# Side chains at a minibinder's interface with a beta-lactamase domain-containing protein

A phenylalanine on a target strand marks this binding site, beside loops bearing isoleucine, prolines and charged residues. The target is a beta-lactamase domain-containing protein, possibly one domain of it, and its partner is a 72-residue minibinder.

Target sequence: MRATRPEADTRQPAAPQPGETSVQPIIQAFFDINTGTMTYVVYEKAGSATAIIDPVLDFDPKAARTSTRSADAVVAFVREQRLTVAWILETHAHADHLSAAPYLKRTLGGKIGIGESIRTVQGVFKKIFDLEPEFQLDGSQFDHLFSDGERFMIGEIEASALYVPGHTPADMAYHIGDAVFVGDTLFLPDVGTARCDFPGGNARTLYRSIQRLLALDPDTRLFVCHDYPPETRAPRCETTVREQREHNIHVGGGKTEDEFVAMREARDATLGMPTLILPAIQVNIRAGRFPEAARNGTTYLKIPLNAL

Starting binder: MSKELEIVKKVLAKVATKKAGFRVKVVNYEKLFKELSKELGKTYKEIYKLLRELAEEDEKLYKILTVPPVKS

Structure prediction before any mutation:
């Protein structure tokens, strides 16, 4: 007889469908004015479980010094709201800032999660940085690797992970209650979309990932990982599927895949590298941890010449 | 302390509010930028650059600017 007792995890229901009413999470954003990065704390109520999304470790590239000042604002909020950290989620391996995930895990607890295709990114950058032979390419530095459509819980909040590559080969969006945290797959409508010229990025893939997100219910709330506000407005973090379809300057108003790719590639050809790409990528593919210290007790990062 | 920093701190004191259960005041960025534009005669892009520069030098300003209110 093959009837197994399903008692184990009936507490893990399916993620809500587009248009269904679900528990609306409380969302607290934290903005890093230096990098334009949005970090989110997502929870049901005071005293509940929470997820932290895309946390920032401050870095001074002139001095090679880290600081937890941005992350400490998150720590203070979590403690004052009496939240229990279930998840520390990364939408992708960031090129513009170091992750504070290990600091937050040590300080608050939780599991560090990222999309399973991080293994591809690790492979690319292990070669570029000539990382130590023992650097694993299986994503084992992270506590959990999400597959496309994988469902999970944040206390009582239903969530799922959506694979949305293009900016990197490993980008994930996190659908949490009635909100979607889209990483760098989309920016606000008046900013457009993220670059695709890093190793493994692809403009055509990004367009297709965007269309997958824009197939959601038009009133779905979308939360971005970065904002670079134009002359006429202050920083913001929230948009909707409808606003993106109608008004996104890069993909809205019926722009085709070929039009987007031509625009994206032309725009990318004019961009310089992010200031922090070298330290950020090396750390972020280690789930935010530093390499082992050298014999002299100092931790080193590599600077590959003429390789990017 | 520069005259611009004094103006920024004065405006922050006016527009920053406490969020229940959170010791650090939060700031409405739209209101902050509107008031600073009025007081300094600067565009929002110029205000962004100014705030970024001042936050590098002033720890208290940095902490306040890290926690914007979210329209949610």
């Amino acid at each position: 007889m093959r009837a197994t007792r399903p008692e184990a995890d009936t507490r893990q229901p399916a993620a809500p469908q587009p248009g269904e009413t679900s528990v609306q999470p409380i969302i607290q954003a934290f903005f890093d004015i230096n990098t334009g990065t949005m970090t989110y704390v997502v929870y049901e109520k005071a005293g509940s479980a929470t997820a932290i999304i895309d946390p920032v470790l401050d870095f001074d590239p002139k001095a090679a010094r880290t600081s937890t000042r941005s992350a400490d604002a998150v720590v203070a909020f979590v403690r004052e709201q009496r939240l229990t950290v279930a998840w520390i989620l990364e939408t992708h391996a960031h090129a513009d800032h170091l992750s504070a995930a290990p600091y937050l895990k040590r300080t608050l607890g939780g599991k560090i999660g990222i999309g399973e295709s991080i293994r591809t990114v690790q492979g690319v950058f292990k070669k570029i940085f000539d990382l130590e032979p023992e650097f694993q390419l299986d994503g084992s530095q992270f506590d959990h690797l999400f597959s496309d459509g994988e469902r999970f819980m944040i206390g009582e909040i239903e969530a799922s992970a959506l694979y949305v590559p293009g900016h990197t080969p490993a980008d994930m969006a996190y659908h949490i209650g009635d909100a979607v945290f889209v990483g760098d797959t989309l920016f606000l409508p008046d900013v457009g979309t993220a670059r695709c010229d890093f190793p493994g990025g692809n403009a055509r893939t990004l367009y297709r990932s965007i269309q997958r997100l824009l197939a959601l219910d038009p009133d779905t709330r979308l939360f971005v990982c970065h904002d670079y506000p134009p002359e006429t407005r202050a920083p913001r973090c929230e948009t909707t599927v409808r606003e993106q379809r109608e008004h996104n300057i890069h993909v809205g108003g019926g722009k085709t895949e070929d039009e987007f790719v031509a625009m994206r590639e032309a725009r990318d050809a004019t961009l310089g590298m992010p200031t922090l790409i070298l330290p950020a990528i090396q750390v972020n593919i280690r789930a935010g941890r530093f390499p082992e210290a050298a014999r002299n007790g100092t931790t080193y990062l590599k600077i590959p010449l003429n390789a990017l | 302390m520069s005259k611009e920093l004094e103006i920024v701190k004065k405006v922050l004191a006016k527009v920053a509010t406490k969020k229940a259960g959170f010791r650090v005041k939060v700031v409405n960025y739209e209101k902050l930028f509107k008031e600073l534009s009025k007081e300094l005669g600067k565009t929002y892009k110029e205000i962004y650059k100014l705030l970024r520069e001042l936050a590098e030098e002033d720890e208290k300003l940095y902490k306040i600017l890290t926690v914007p209110p979210v329209k949610s």

All structures and substitution effects here are inferred by computation, not measured. Each variant is made from the running best and compared with it.

## Y48W

Binder Tyr48, in helix 3, lies against target Phe31, Ile33, Pro229 and Pro235 and hydrogen-bonds to the Ile33 backbone. Tryptophan here is computed to be unfavorable. It loses the hydrogen bond and the Pro229 contact, suggesting that a larger ring cannot replace a well-placed hydroxyl.

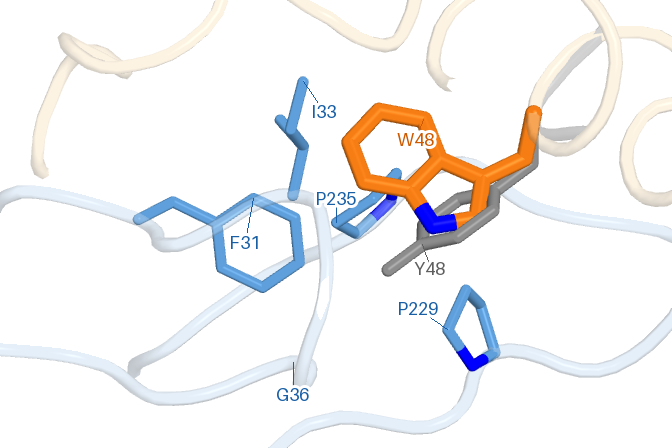
Y48W, with the old side chain gray, the new one orange, and target Phe31, Ile33, Pro229 and Pro235 blue. Only one of the repeated predictions is pictured each time, with dashes for its possible hydrogen bonds; the text goes by what most predictions agree on, which may be fewer bonds.

## Y29E

In helix 2, binder Tyr29 rests on target Phe31 and Pro235. With glutamate, the modelled interaction gets much weaker. The binder cannot be placed reliably, probably because a charge suits this nonpolar patch poorly.

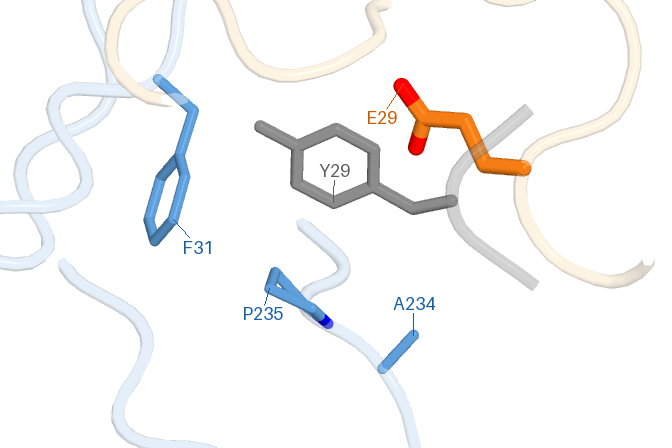
Y29E, overlaid on the earlier pose, near target Phe31, Ala234 and Pro235.

## F33Y and E59D

Binder Phe33, in helix 2, touches target Ala234 and Pro235, while Glu59 in helix 4 forms a salt bridge with target Arg69. The variant outperforms the start in silico and becomes the running best. Tyr33 keeps the packing, Asp59 keeps the bridge, and the binder's Ala55 backbone gains a hydrogen bond to Arg69. The shorter acid may draw the arginine closer, but neither substitution can be credited alone.

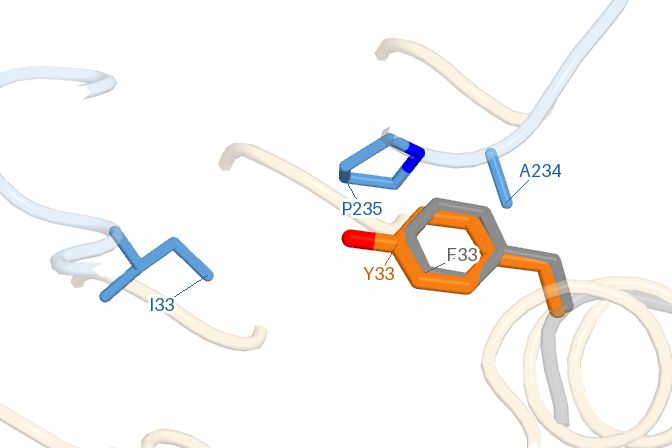
F33Y beside target Ile33, Ala234 and Pro235.

## K45Q

Binder Lys45, in helix 3, leans on target Glu231. Glutamine is predicted to be harmless but no real help, so lysine stays. Gln45 adds contact with target Pro230 and a hydrogen bond to the Pro229 backbone, while binder Thr43 loses its bond to Glu231. These changes may cancel.

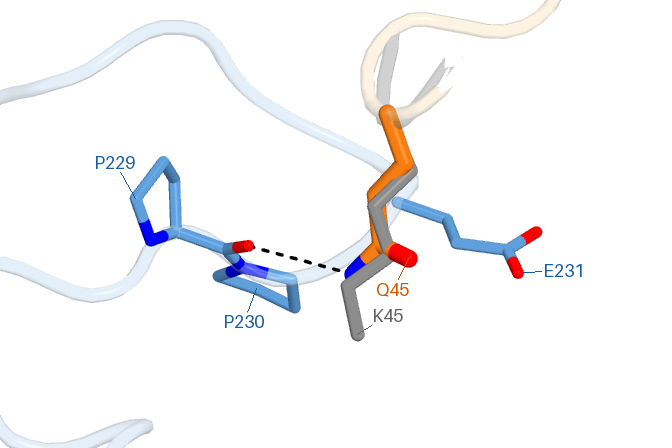
K45Q with target Pro229, Pro230 and Glu231.

## S72N

Ser72, the binder's last residue, has no lasting contact with the target. Asparagine is computed to be highly favorable and joins F33Y and E59D in the running best. Asn72 lies against target Ile26 and hydrogen-bonds to the Ile27 backbone, so its longer reach plausibly anchors the tail. Binder Lys71 gains a backbone hydrogen bond to target Glu238, and binder Lys45 a salt bridge to Glu231, although some hydrogen bonds elsewhere disappear.

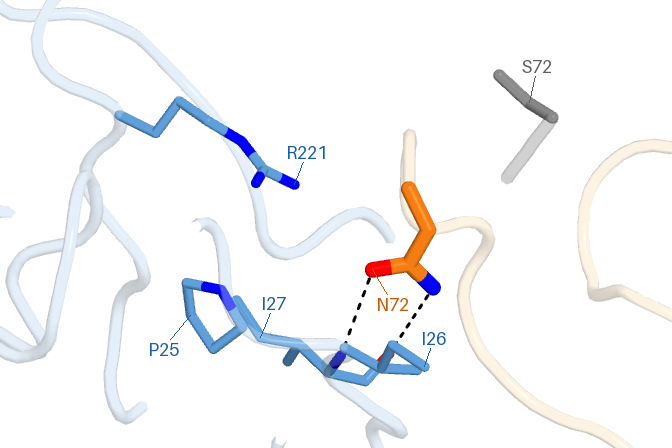
S72N, with the old binder overlaid on the new pose, near target Pro25, Ile26, Ile27 and Arg221.

## Y48L and R52V

Both substitutions fall in binder helix 3, where Tyr48 covers the patch around target Phe31 and Arg52 touches target Ile33 and Asn34. The pair is predicted to be very harmful, and no dependable pose emerges. Shorter aliphatic side chains probably leave this surface poorly covered, though their separate effects are unknown.

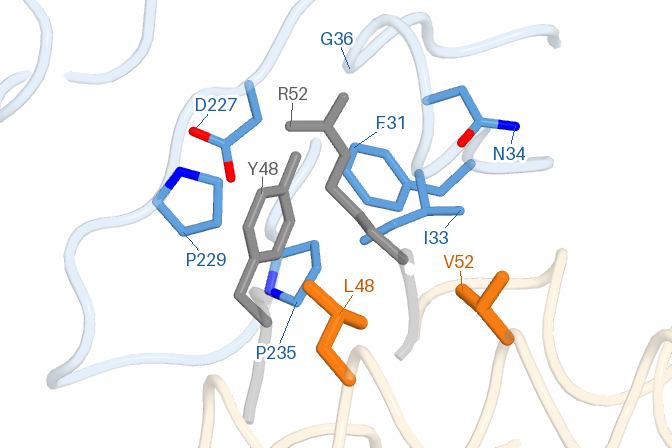
Y48L and R52V among target Phe31, Ile33, Asn34, Pro229 and Pro235.

## R52K and V67R

Binder Arg52 lies along target Ile33 and Asn34, while Val67, in binder strand 2, only grazes target Gln28 and Ala29. This variant underperforms badly in silico. Lys52 hydrogen-bonds to Asn34 and Arg67 reaches target Phe30, but the salt bridges from binder Glu30 and Lys45 to target Arg236 and Glu231 are lost. Those losses may outweigh the local gains.

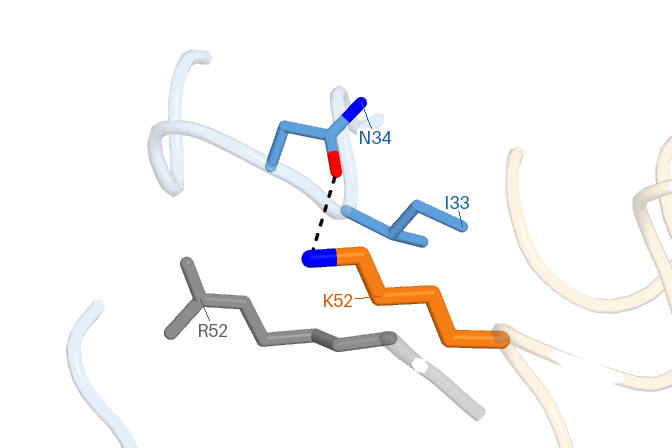
R52K beside target Ile33 and Asn34.

## V67R and P69V

Binder Val67 skims the target's strand, and Pro69, in the binder's tail, brushes target Pro235, Cys237 and Glu238. Replacing both makes the modelled interaction far weaker. Arg67 meets target Phe30 and hydrogen-bonds to the Ala73 backbone, Val69 finds no steady partner, and binder Lys45 loses its bridge. Removing proline may loosen the tail, but either substitution could be responsible.

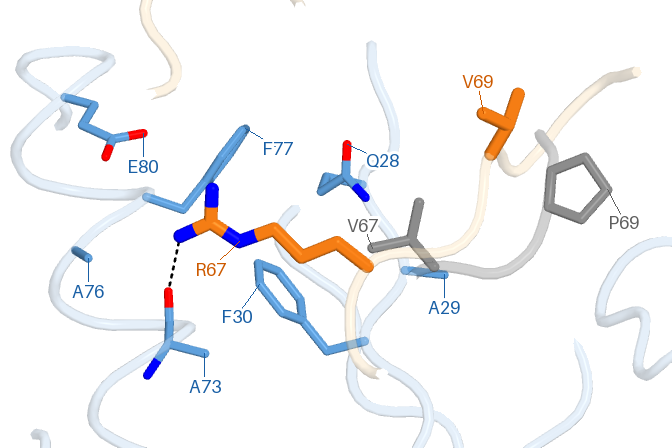
V67R and P69V, with target Gln28, Ala29, Phe30 and Ala73.

## R52K and P69V

Binder Arg52 contacts target Ile33 and Asn34, and binder Pro69 sits lightly by target Cys237. Together the substitutions are computed to be strongly unfavorable. Lys52 bonds to the Asn34 backbone, but Val69 makes no stable contact, binder Val70 leaves target Ile27 and Phe223, and the binder's Lys45 bridge breaks. A displaced tail is one possible cause.

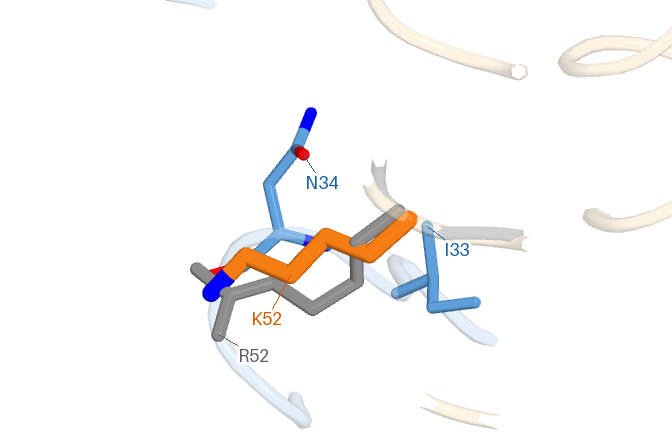
R52K with target Ile33 and Asn34.

## V67R

Here the only change is to binder Val67, at the edge of target Gln28 and Ala29. Arginine is predicted to be very harmful. It again reaches target Phe30, while binder Glu30 and Lys45 lose their bridges and binder Tyr48 parts from target Pro229. Accommodating a long, charged side chain may disturb distant contacts, which could also account for both earlier V67R results.

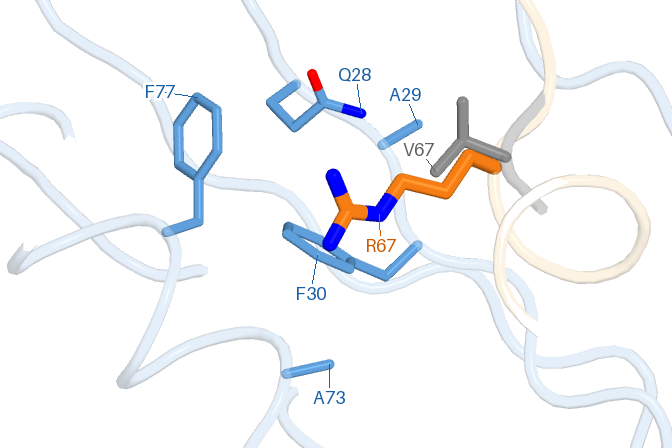
V67R near target Gln28, Ala29, Phe30, Ala73 and Phe77.

## T66S and V70T

Binder Thr66, in strand 2, has no persistent target contact in the running best, whereas Val70 in the tail nestles against target Ile27 and Phe223. In silico, the variant underperforms by a wide margin. Its placement is uncertain, so contacts cannot explain the result, though both substitutions reduce nonpolar surface.

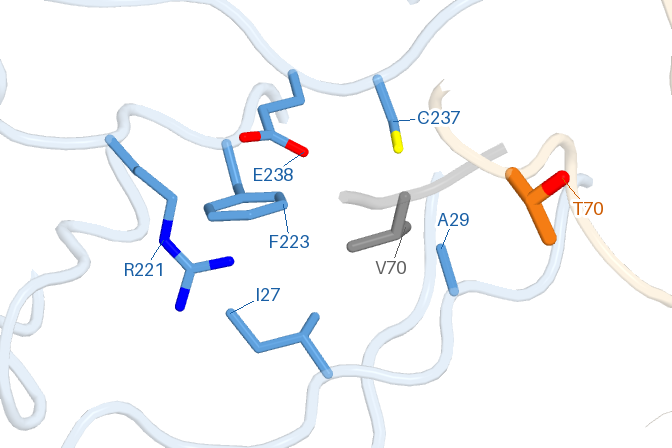
V70T among target Ile27, Ala29, Phe223 and Cys237.

## V70T

Binder Val70, which touches target Ile27 and Phe223, now changes alone. The modelled interaction gets much weaker. Thr70 hydrogen-bonds to the Ile27 backbone and lies along that strand, but leaves Phe223, and binder Lys71 loses its backbone bonds to target Arg221 and Glu238. Swapping a methyl for a hydroxyl seems to unseat the tail from a hydrophobic spot.

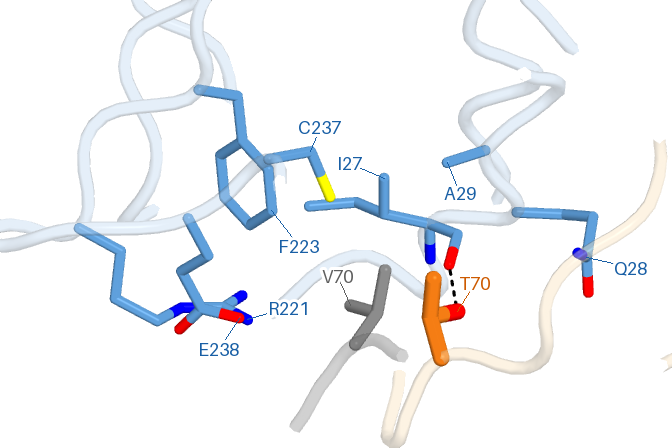
V70T with target Ile27, Gln28, Ala29 and Phe223.

## Y29M and V70T

Binder Tyr29 covers target Phe31 and Pro235, and binder Val70 meets target Ile27 and Phe223. This combination is computed to be highly unfavorable. Met29 retains only Pro235, Thr70 just brushes target Glu238, and binder Asn72 loses its hold. Since V70T alone is so costly in prediction, methionine's share is unclear.

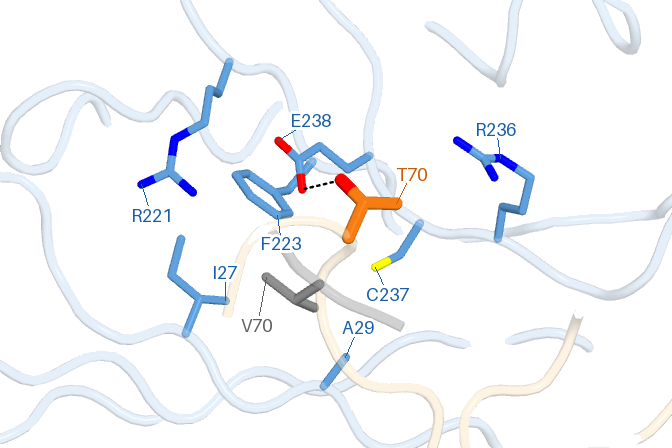
V70T near target Ile27, Arg221, Phe223 and Glu238.

## Y33H and A55G

Binder Tyr33 rests on target Ala234 and Pro235, while Ala55, in binder helix 3, lightly touches target Ile33 and Arg69. The substitutions are predicted to do considerable harm. Neither new residue holds a steady contact, the binder shifts, and its tail lets go of target Ile26 and Ile27. A smaller, more polar ring and a helix loosened by glycine could each contribute.

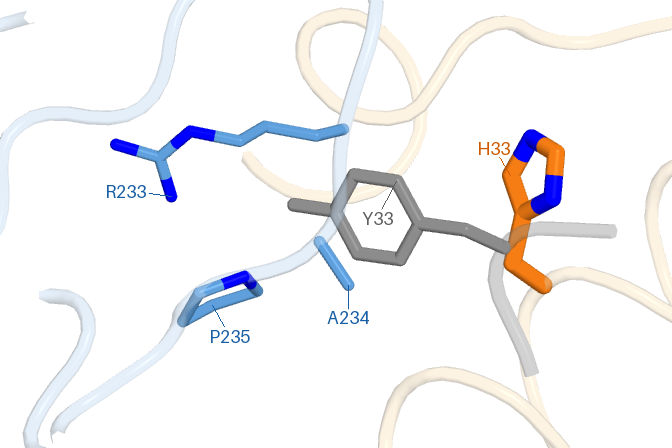
Y33H beside target Arg233, Ala234 and Pro235.

## E30D and Y62F

Binder Glu30, in helix 2, pairs with target Arg236, and Tyr62, in binder helix 4, lies against target Arg69. The variant greatly underperforms in silico. Asp30 keeps the bridge and Phe62 touches target Arg69 and Ser70, so local contacts offer little explanation. Binder Lys71 and Asn72 lose hydrogen bonds, which may matter more.

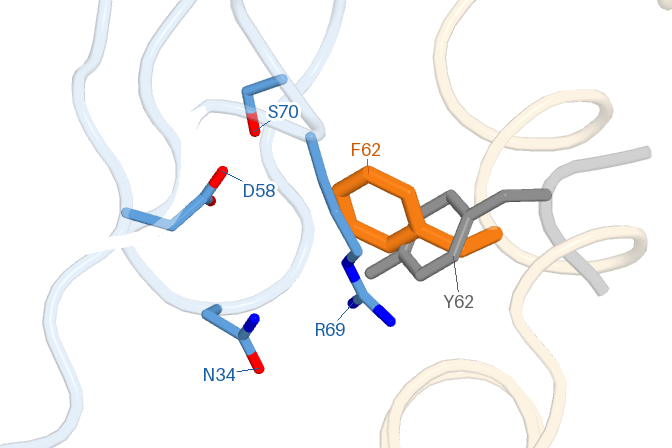
Y62F with target Asn34, Asp58, Arg69 and Ser70.

## R52K

Binder Arg52, spanning target Ile33 and Asn34, is replaced on its own. Lysine is computed to be strongly unfavorable. It touches only Ile33, and binder Lys45 loses its bridge, as in both other R52K variants. Lysine preserves the charge, so arginine's broad, flat end is probably what suits this loop.

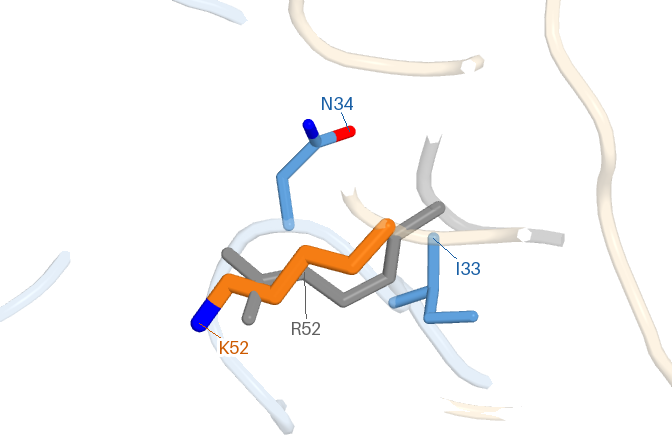
R52K next to target Ile33 and Asn34.

## The binder with F33Y, E59D and S72N

The best design overall carries F33Y, E59D and S72N. It far outperforms the start in silico, and its interface is predicted with confidence.

Final binder: MSKELEIVKKVLAKVATKKAGFRVKVVNYEKLYKELSKELGKTYKEIYKLLRELAEEDDKLYKILTVPPVKN

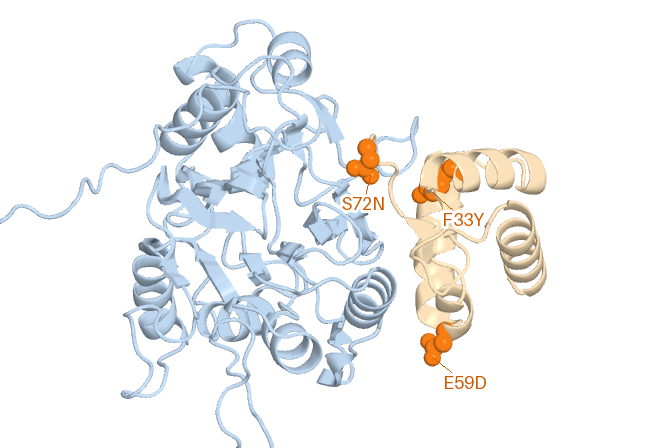
The final complex, with the target pale blue, the binder pale orange, and the F33Y, E59D and S72N side chains as orange spheres.

## What this target wants from a binder

The predictions favor tyrosines at binder positions 29, 33 and 48, covering the nonpolar surface around target Phe31 and Pro235, with Tyr48 also bonding to the target backbone. Beside them, they favor arginine at binder position 52, against target Ile33 and Asn34.

In the binder's tail, they favor hydrophobic Val70 against target Ile27 and Phe223, and Asn72 reaching the Ile27 backbone. Binder Pro68 also packs broadly, though it is untested. Around this core, binder Arg23, Glu30, Lys45 and Asp59 pair with target Glu80, Arg236, Glu231 and Arg69, respectively.

The predictions argue against glutamate at binder position 29, tryptophan at 48, lysine at 52, arginine at 67 and threonine at 70. Even a conservative substitution, or one that adds a local hydrogen bond, can weaken the modelled interaction as a whole.